# Mutating a minibinder against an Aha1-like domain

The starting design is a helical minibinder of 85 residues, modelled against Activator of Hsp90 ATPase homologue 1/2-like C-terminal domain-containing protein.

Starting design: MARRFREKPTEEDKKLFEEFKKESKENPEYRELYEEYKDSPGLEEAFYAYLDYFKEKNGGKYSEKLLREIIAEVFRLLFREFRRR

Target: MKGVRMASGKDLQVSTFGYISRCPVQVYEAIADPRQLERYFATGGVSGRLETGSTVYWDFVDFPGAFPVQVVSATQAEHIELRWGQANELRSVNFEFEPFRNFTRTKLTITEGSWPLTPAGAQEALGSQMGWTGMLSALKAWLEYGVNLRDGFYKQ

The two are predicted to dock like this:
Amino acid sequence: MKGVRMASGKDLQVSTFGYISRCPVQVYEAIADPRQLERYFATGGVSGRLETGSTVYWDFVDFPGAFPVQVVSATQAEHIELRWGQANELRSVNFEFEPFRNFTRTKLTITEGSWPLTPAGAQEALGSQMGWTGMLSALKAWLEYGVNLRDGFYKQ
Amino acid sequence: MARRFREKPTEEDKKLFEEFKKESKENPEYRELYEEYKDSPGLEEAFYAYLDYFKEKNGGKYSEKLLREIIAEVFRLLFREFRRR
Repeated sequence: MKGVRMASGKDLQVSTFGYISRCPVQVYEAIADPRQLERYFATGGVSGRLETGSTVYWDFVDFPGAFPVQVVSATQAEHIELRWGQANELRSVNFEFEPFRNFTRTKLTITEGSWPLTPAGAQEALGSQMGWTGMLSALKAWLEYGVNLRDGFYKQ
Repeated sequence: MARRFREKPTEEDKKLFEEFKKESKENPEYRELYEEYKDSPGLEEAFYAYLDYFKEKNGGKYSEKLLREIIAEVFRLLFREFRRR
């Protein structure tokens, strides 16, 4: 019983997906390559490439303060698993890349969890859902149109 | 601003893609799947993306061993897409 929350015993996960009109390698590289990721998402800077076992830092110009991101696994064009968050409350983020339309399209699914099923956990999960869907939109704009959709997006 | 992360294929890159197609077509392990995808514009784009990725991981150098790695990786992805049909 110790270490288990008294809520329903269920944990919250969020999931979002989108189709990008690019092959899986191109979509994967838009995330794994710091020179790309810092152009449309972590615009305050990305410290390095996503490689299995590494730790990289993401910094957002619109939310300053670099975040450490642990790379649990990074399999080219297939899957990326990251962990981040408070030292004793790390959450997993999973990127899944699925090819479509004779290799001309990629379904990218982003999943994060877990939060406790409480008002505070739900609020955090909803914020994360918004953030990852925003990332998907910015990634699509970056790869298909070459623009930084995130520029000014969170600025009053 | 123009997207610059994938430069236009060089003459060498295009020559390497022709070698990729030749080896894929002649390899019994990949031949059937190659015939299914040989006319997809996505195949050529996937090859160049892998070429750039692997060259960066190998200090900008290309080798015959690297071509075989690219072939294996491209076909891993083609197989995933084909099985979903």

Binder helix 3 lies across target Val25 and Glu29, while helix 4 meets the target segment from Pro99 to Phe103. Binder Tyr37 and Ser40 also touch that segment, and Phe5 reaches a separate patch around target Trp142. All structures and binding effects here are predictions from modelled interfaces, not measurements.

Each round mutates the incumbent, the best design so far. Target residues are labelled as such; all others belong to the binder.

## Round 1

Ala49 to Val, Val74 to Leu and Arg76 to Lys come together. Ala49 rests on target Val25, Val74 has no stable partner, and Arg76 bonds to target Gln76 and Glu78. The predicted effect is positive, and all three are carried forward. Val49 spans target Val25 and Glu29, Leu74 grazes target Val25, and Lys76 holds no lasting contact. Fuller packing may outweigh the lost polar bonds, though no mutation is isolated.

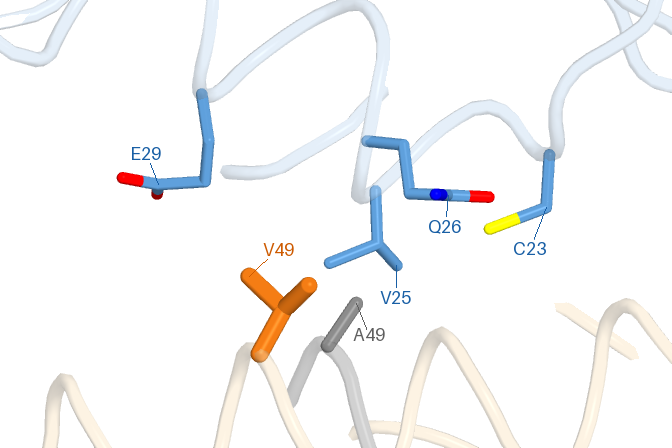
Ala49 to Val, with the old side chain gray, the new one orange, and target Cys23, Val25, Gln26 and Glu29 blue. Here and below, any dashes link polar atoms that lie close in one sampled model; the text goes by what most predictions agree on, which may be fewer bonds.

## Round 2

Arg3 to Ala, Glu56 to Ala and Arg85 to Tyr replace residues that respectively brush target Trp142 and Gly146, pair with target Arg35, and hydrogen-bond to target Asn102. The variant is a poorer predicted binder. Ala3 stays marginal while Ala56 and Tyr85 disengage, suggesting that the lost polar links matter.

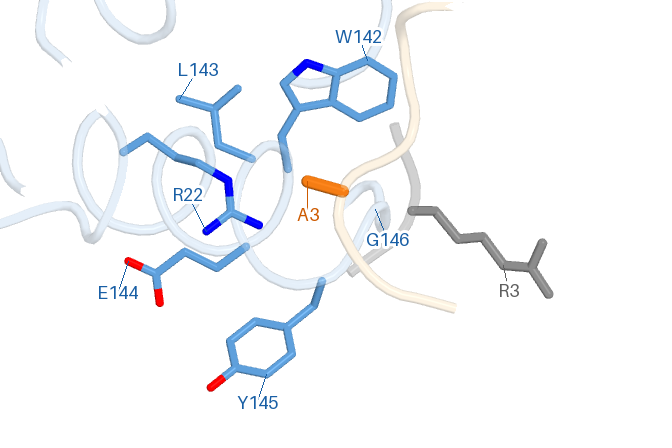
Arg3 to Ala beside target Trp142, Tyr145 and Gly146.

## Round 3

This round combines Gly42 to Leu, Tyr50 to Lys and Glu81 to Arg. Gly42 skims target Cys23, Phe103 and Thr104; Tyr50 lies against target Val25 and Gln76; Glu81 hydrogen-bonds to the backbone of target Phe100, Asn102 and Phe103. The set is predicted to be severely damaging. No reliable complex emerges, so crowding at position 42 and charge reversal at 81 are only possible causes.

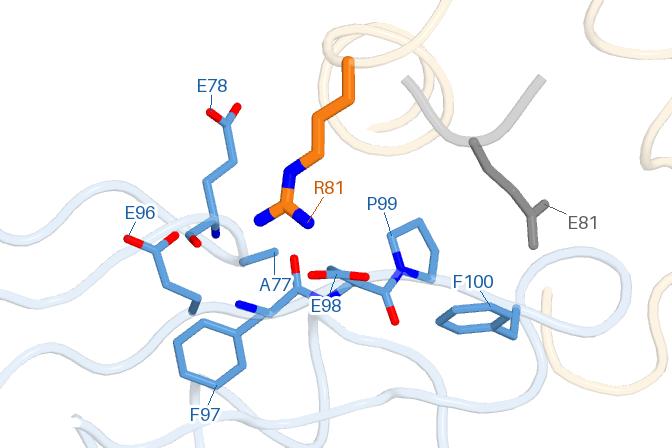
Glu81 to Arg, overlaid on the earlier pose near target Glu78, Pro99 and Phe100.

## Round 4

Glu81 to Gln alone alters the helix 4 side chain that bonds to the backbone around target Asn102. The predicted effect is strongly negative. Gln81 keeps only its packing against target Pro99, and Arg80 and Arg85 lose hydrogen bonds too. Glutamine is similar in size, so the likely deficit is the carboxylate, whose oxygens can both accept bonds from backbone NH groups.

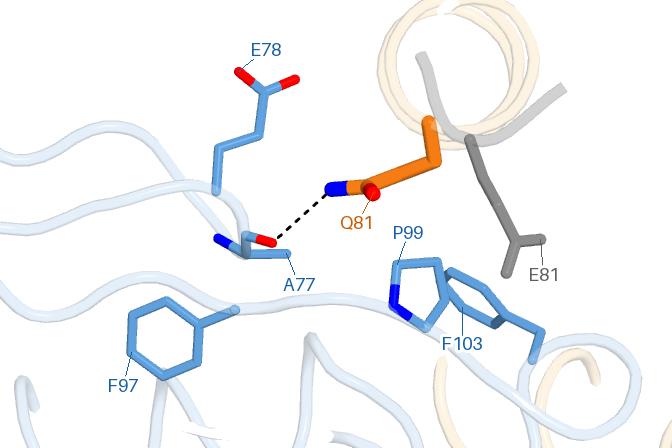
Glu81 to Gln near target Pro99 and Phe103, with the old binder overlaid on the new pose.

## Round 5

Arg80 to Leu changes a helix 4 residue that leans on target Glu78 and bonds to the backbone of target Ala77 and Phe97. It is predicted to be damaging. Leu80 retains the packing but cannot make those bonds, and Glu81 loses part of its network. Arginine probably helps position the helix.

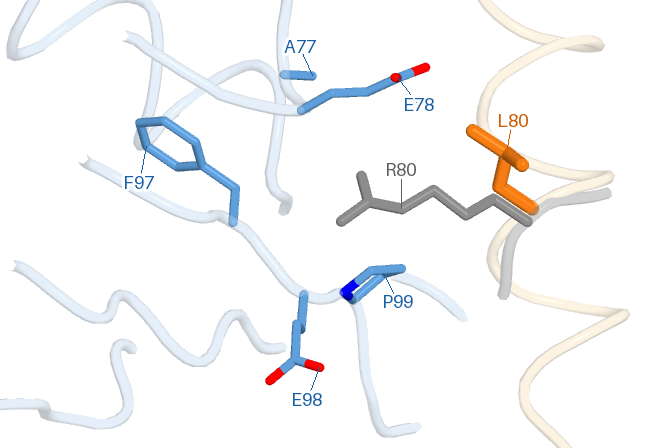
Arg80 to Leu beside target Ala77, Glu78 and Phe97.

## Round 6

Ser40 to Glu affects the loop before helix 3, where serine sits against target Asn102 and hydrogen-bonds to its backbone. The result is a far poorer predicted binder, with no dependable placement. Glutamate may be too long here, and it lacks serine's hydroxyl donor.

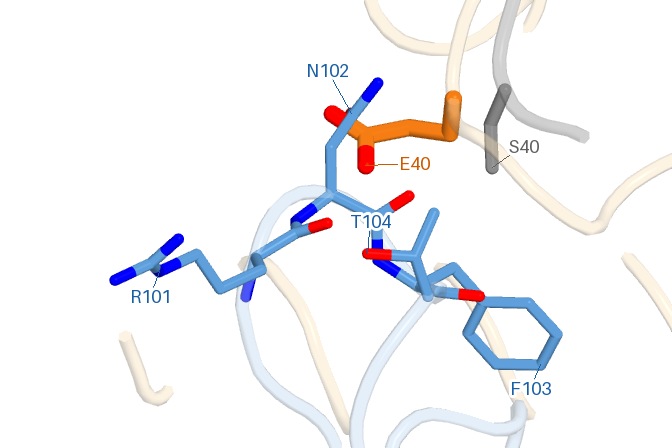
Ser40 to Glu, overlaid on the earlier pose beside target Arg101 through Thr104.

## Round 7

Phe5 to Ser replaces the N-terminal loop's ring lying against target Arg35, Gln36 and Trp142. The predicted effect is large and negative. Ser5 makes no sustained contact, and Arg6 now approaches the like-charged target Arg22. A small polar side chain presumably cannot cover the surface that the ring buries.

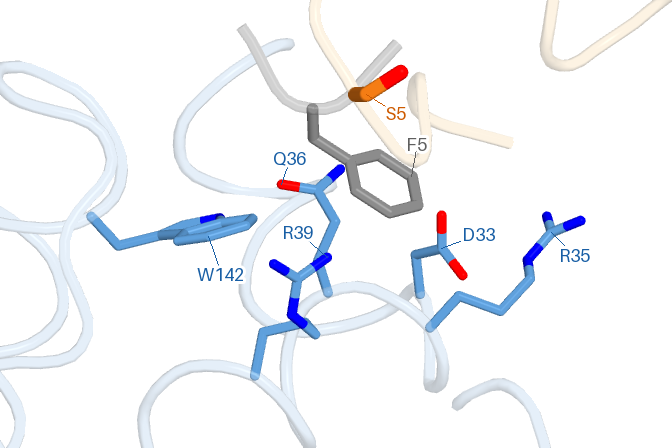
Phe5 to Ser beside target Arg35, Gln36 and Trp142.

## Round 8

Gly42 to Ala and Leu74 to Phe enlarge residues that lightly touch the target around Phe103 and Val25, respectively, while Glu81 to Asp shortens the backbone-binding acid. Together they are predicted to be highly damaging. The pose is uncertain; aspartate may fall short of its partners, or the added bulk may obstruct docking.

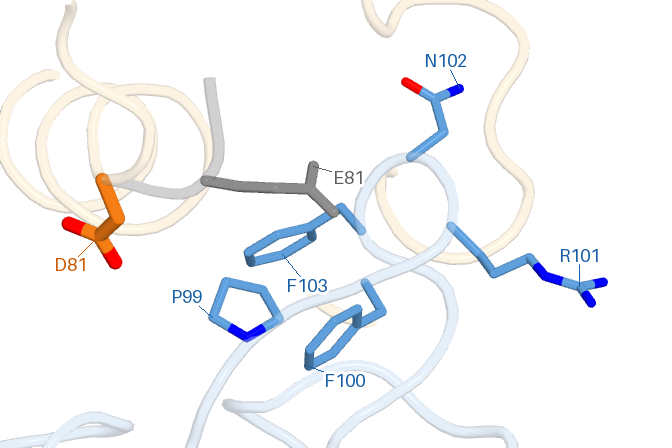
Glu81 to Asp, overlaid on the earlier pose beside target Pro99 through Phe103.

## Round 9

Glu81 to Leu puts a hydrocarbon where the acid engages target Pro99 through Phe103. The predicted effect is negative, though less so than with glutamine. Leu81 contacts target Pro99 and Phe103, but the backbone bonds from positions 80 and 81 vanish. Nonpolar packing may partly compensate.

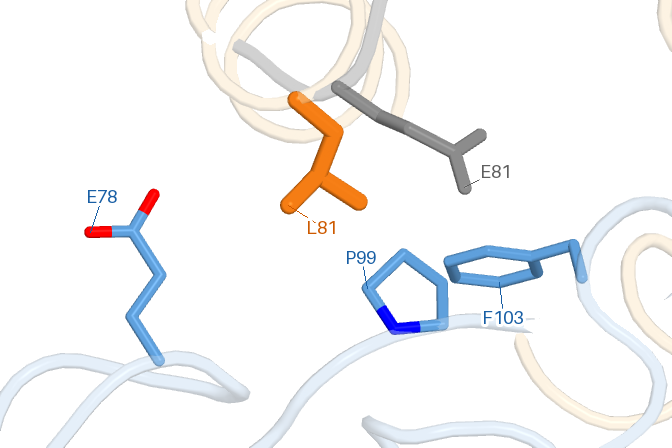
Glu81 to Leu near target Glu78, Pro99 and Phe103, with the old binder overlaid on the new pose.

## Round 10

Ala46 to Arg, Leu78 to Phe and Glu81 to Gln alter contacts with target Val25, Phe103 and the backbone around Asn102, respectively. This is a much poorer predicted binder, lacking a credible docked arrangement. Gln81 is very costly alone, so the effects of the other mutations remain unknown.

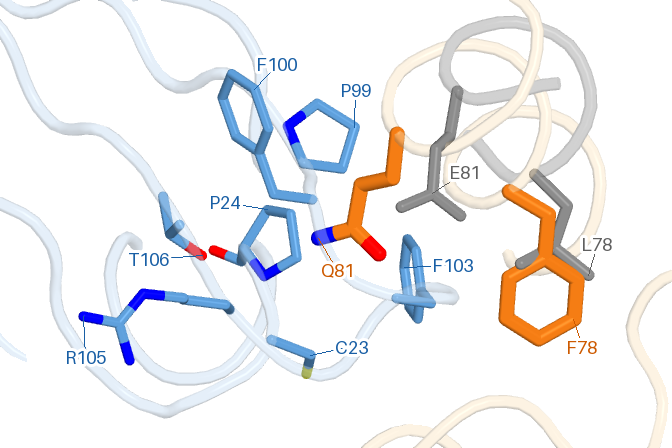
Glu81 to Gln and Leu78 to Phe, overlaid on the earlier pose near target Pro24, Pro99 and Phe103.

## Round 11

The mutations are Tyr37 to Val, Tyr53 to Phe and Glu56 to Tyr. Tyr37, in helix 2, covers target Asn102 and Phe103; in helix 3, Tyr53 meets target Arg49 and Glu56 pairs with target Arg35. Their predicted effect is sharply negative. Without a trustworthy pose, the loss of a ring, a hydroxyl and a charge cannot be weighed separately.

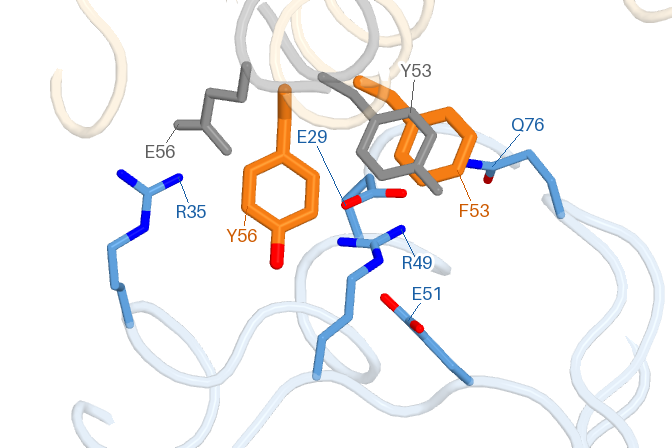
Tyr53 to Phe and Glu56 to Tyr near target Glu29, Arg35 and Arg49.

## Round 12

Glu73 to Lys reverses a helix 4 charge that has no regular target partner. It is predicted to be advantageous and joins the incumbent. Lys73 only grazes target Gln76, Tyr53 replaces Tyr50 against that residue, and Lys57 gains a salt bridge to target Glu51. The benefit may be indirect, through altered electrostatics or a small shift in seating.

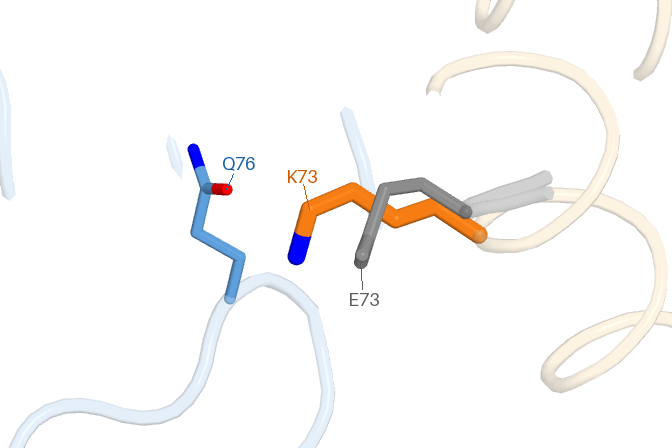
Glu73 to Lys beside target Gln76.

## Round 13

Met1 to Ser changes the first residue, which has no persistent contact with the target. The mutation is predicted to be tolerated, without gain, and is not kept. Ser1 just reaches target Arg39, consistent with a peripheral position.

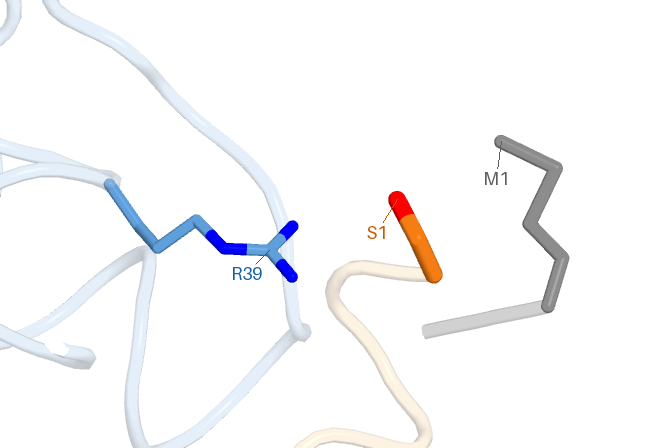
Met1 to Ser near target Arg39, with the old binder overlaid on the new pose.

## Round 14

Glu81 to Phe replaces the acid that now bonds along the backbone of target Phe100 through Phe103. A poorer predicted binder results. Phe81 settles against target Pro24, Pro99 and Phe103 without those bonds, and the salt bridges from Lys57 and Lys76 to target Glu51 and Glu78 disappear. As with leucine, packing seems an incomplete substitute.

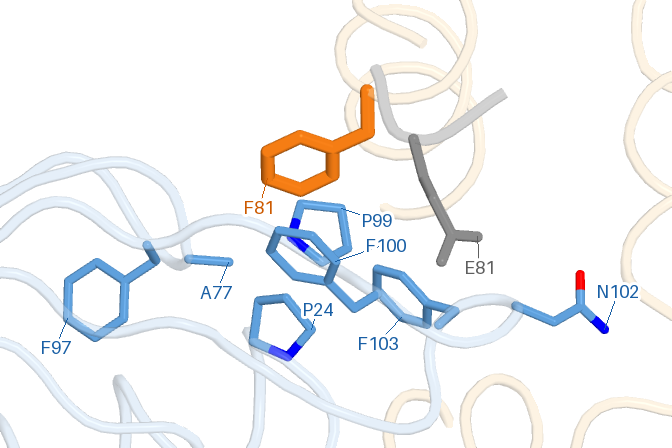
Glu81 to Phe among target Pro24, Pro99 and Phe103.

## Round 15

Glu45 to Gln and Ala46 to Glu change helix 3 residues resting on target Gln26 and Val25, while Glu81 to Asp changes the backbone-binding acid. The combination is predicted to be very damaging, and its placement is unresolved. A charge beside valine or aspartate's shorter reach could be responsible.

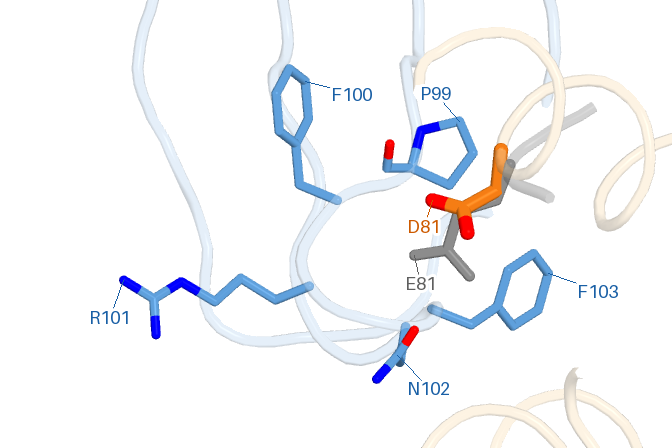
Glu81 to Asp beside target Pro99 through Phe103.

## Round 16

Arg3 to Leu, Tyr34 to Ile and Arg85 to Gln come together. Arg3 skims target Gly146, Tyr34 has no stable partner, and Arg85 bonds to target Asn102. The predicted effect is about neutral, and the incumbent stands. Leu3 gains packing against target Gln36 and Trp142, Ile34 stays unengaged, and Gln85 loses the bond, so gain and loss may cancel.

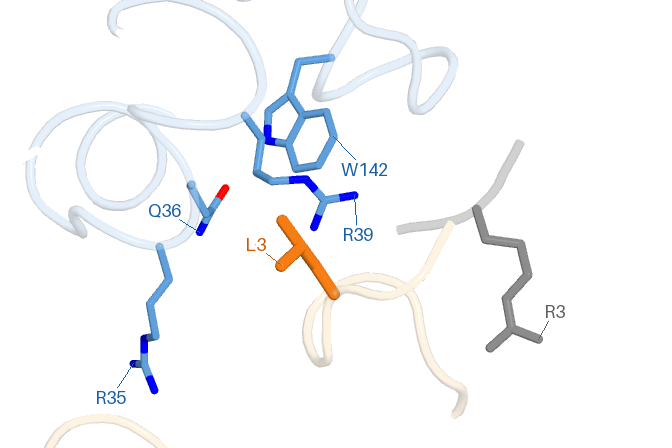
Arg3 to Leu near target Gln36 and Trp142, with the old binder overlaid on the new pose.

## The final design and the target's preferences

The best design is the round 12 variant, carrying Ala49 to Val, Glu73 to Lys, Val74 to Leu and Arg76 to Lys. It is a far better predicted binder than the start, with a confidently modelled interface.

Final design: MARRFREKPTEEDKKLFEEFKKESKENPEYRELYEEYKDSPGLEEAFYVYLDYFKEKNGGKYSEKLLREIIAKLFKLLFREFRRR

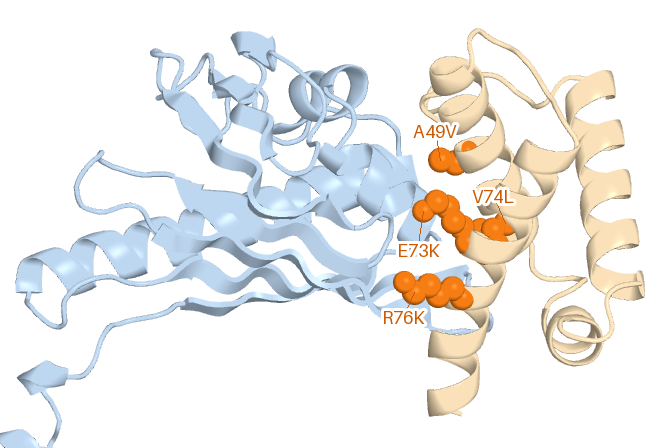
The final complex, with the target pale blue, the binder pale orange and side chains that differ from the start as orange spheres.

The predictions favor polar groups matched to the target's exposed backbone: glutamate at binder position 81, arginine at 80 and a small serine at 40. They also favor phenylalanine at 5, against target Trp142, and lysine over glutamate at 73. Combined mutations suggest, less firmly, compact nonpolar residues at 46 and 49 over target Val25, and an acid at 56 facing target Arg35.

On the same predictions, the changes to avoid are trading backbone hydrogen bonds for hydrophobic packing, replacing the acid at 81 with its amide, putting a long acid at 40, and exchanging the ring at 5 for a small polar group.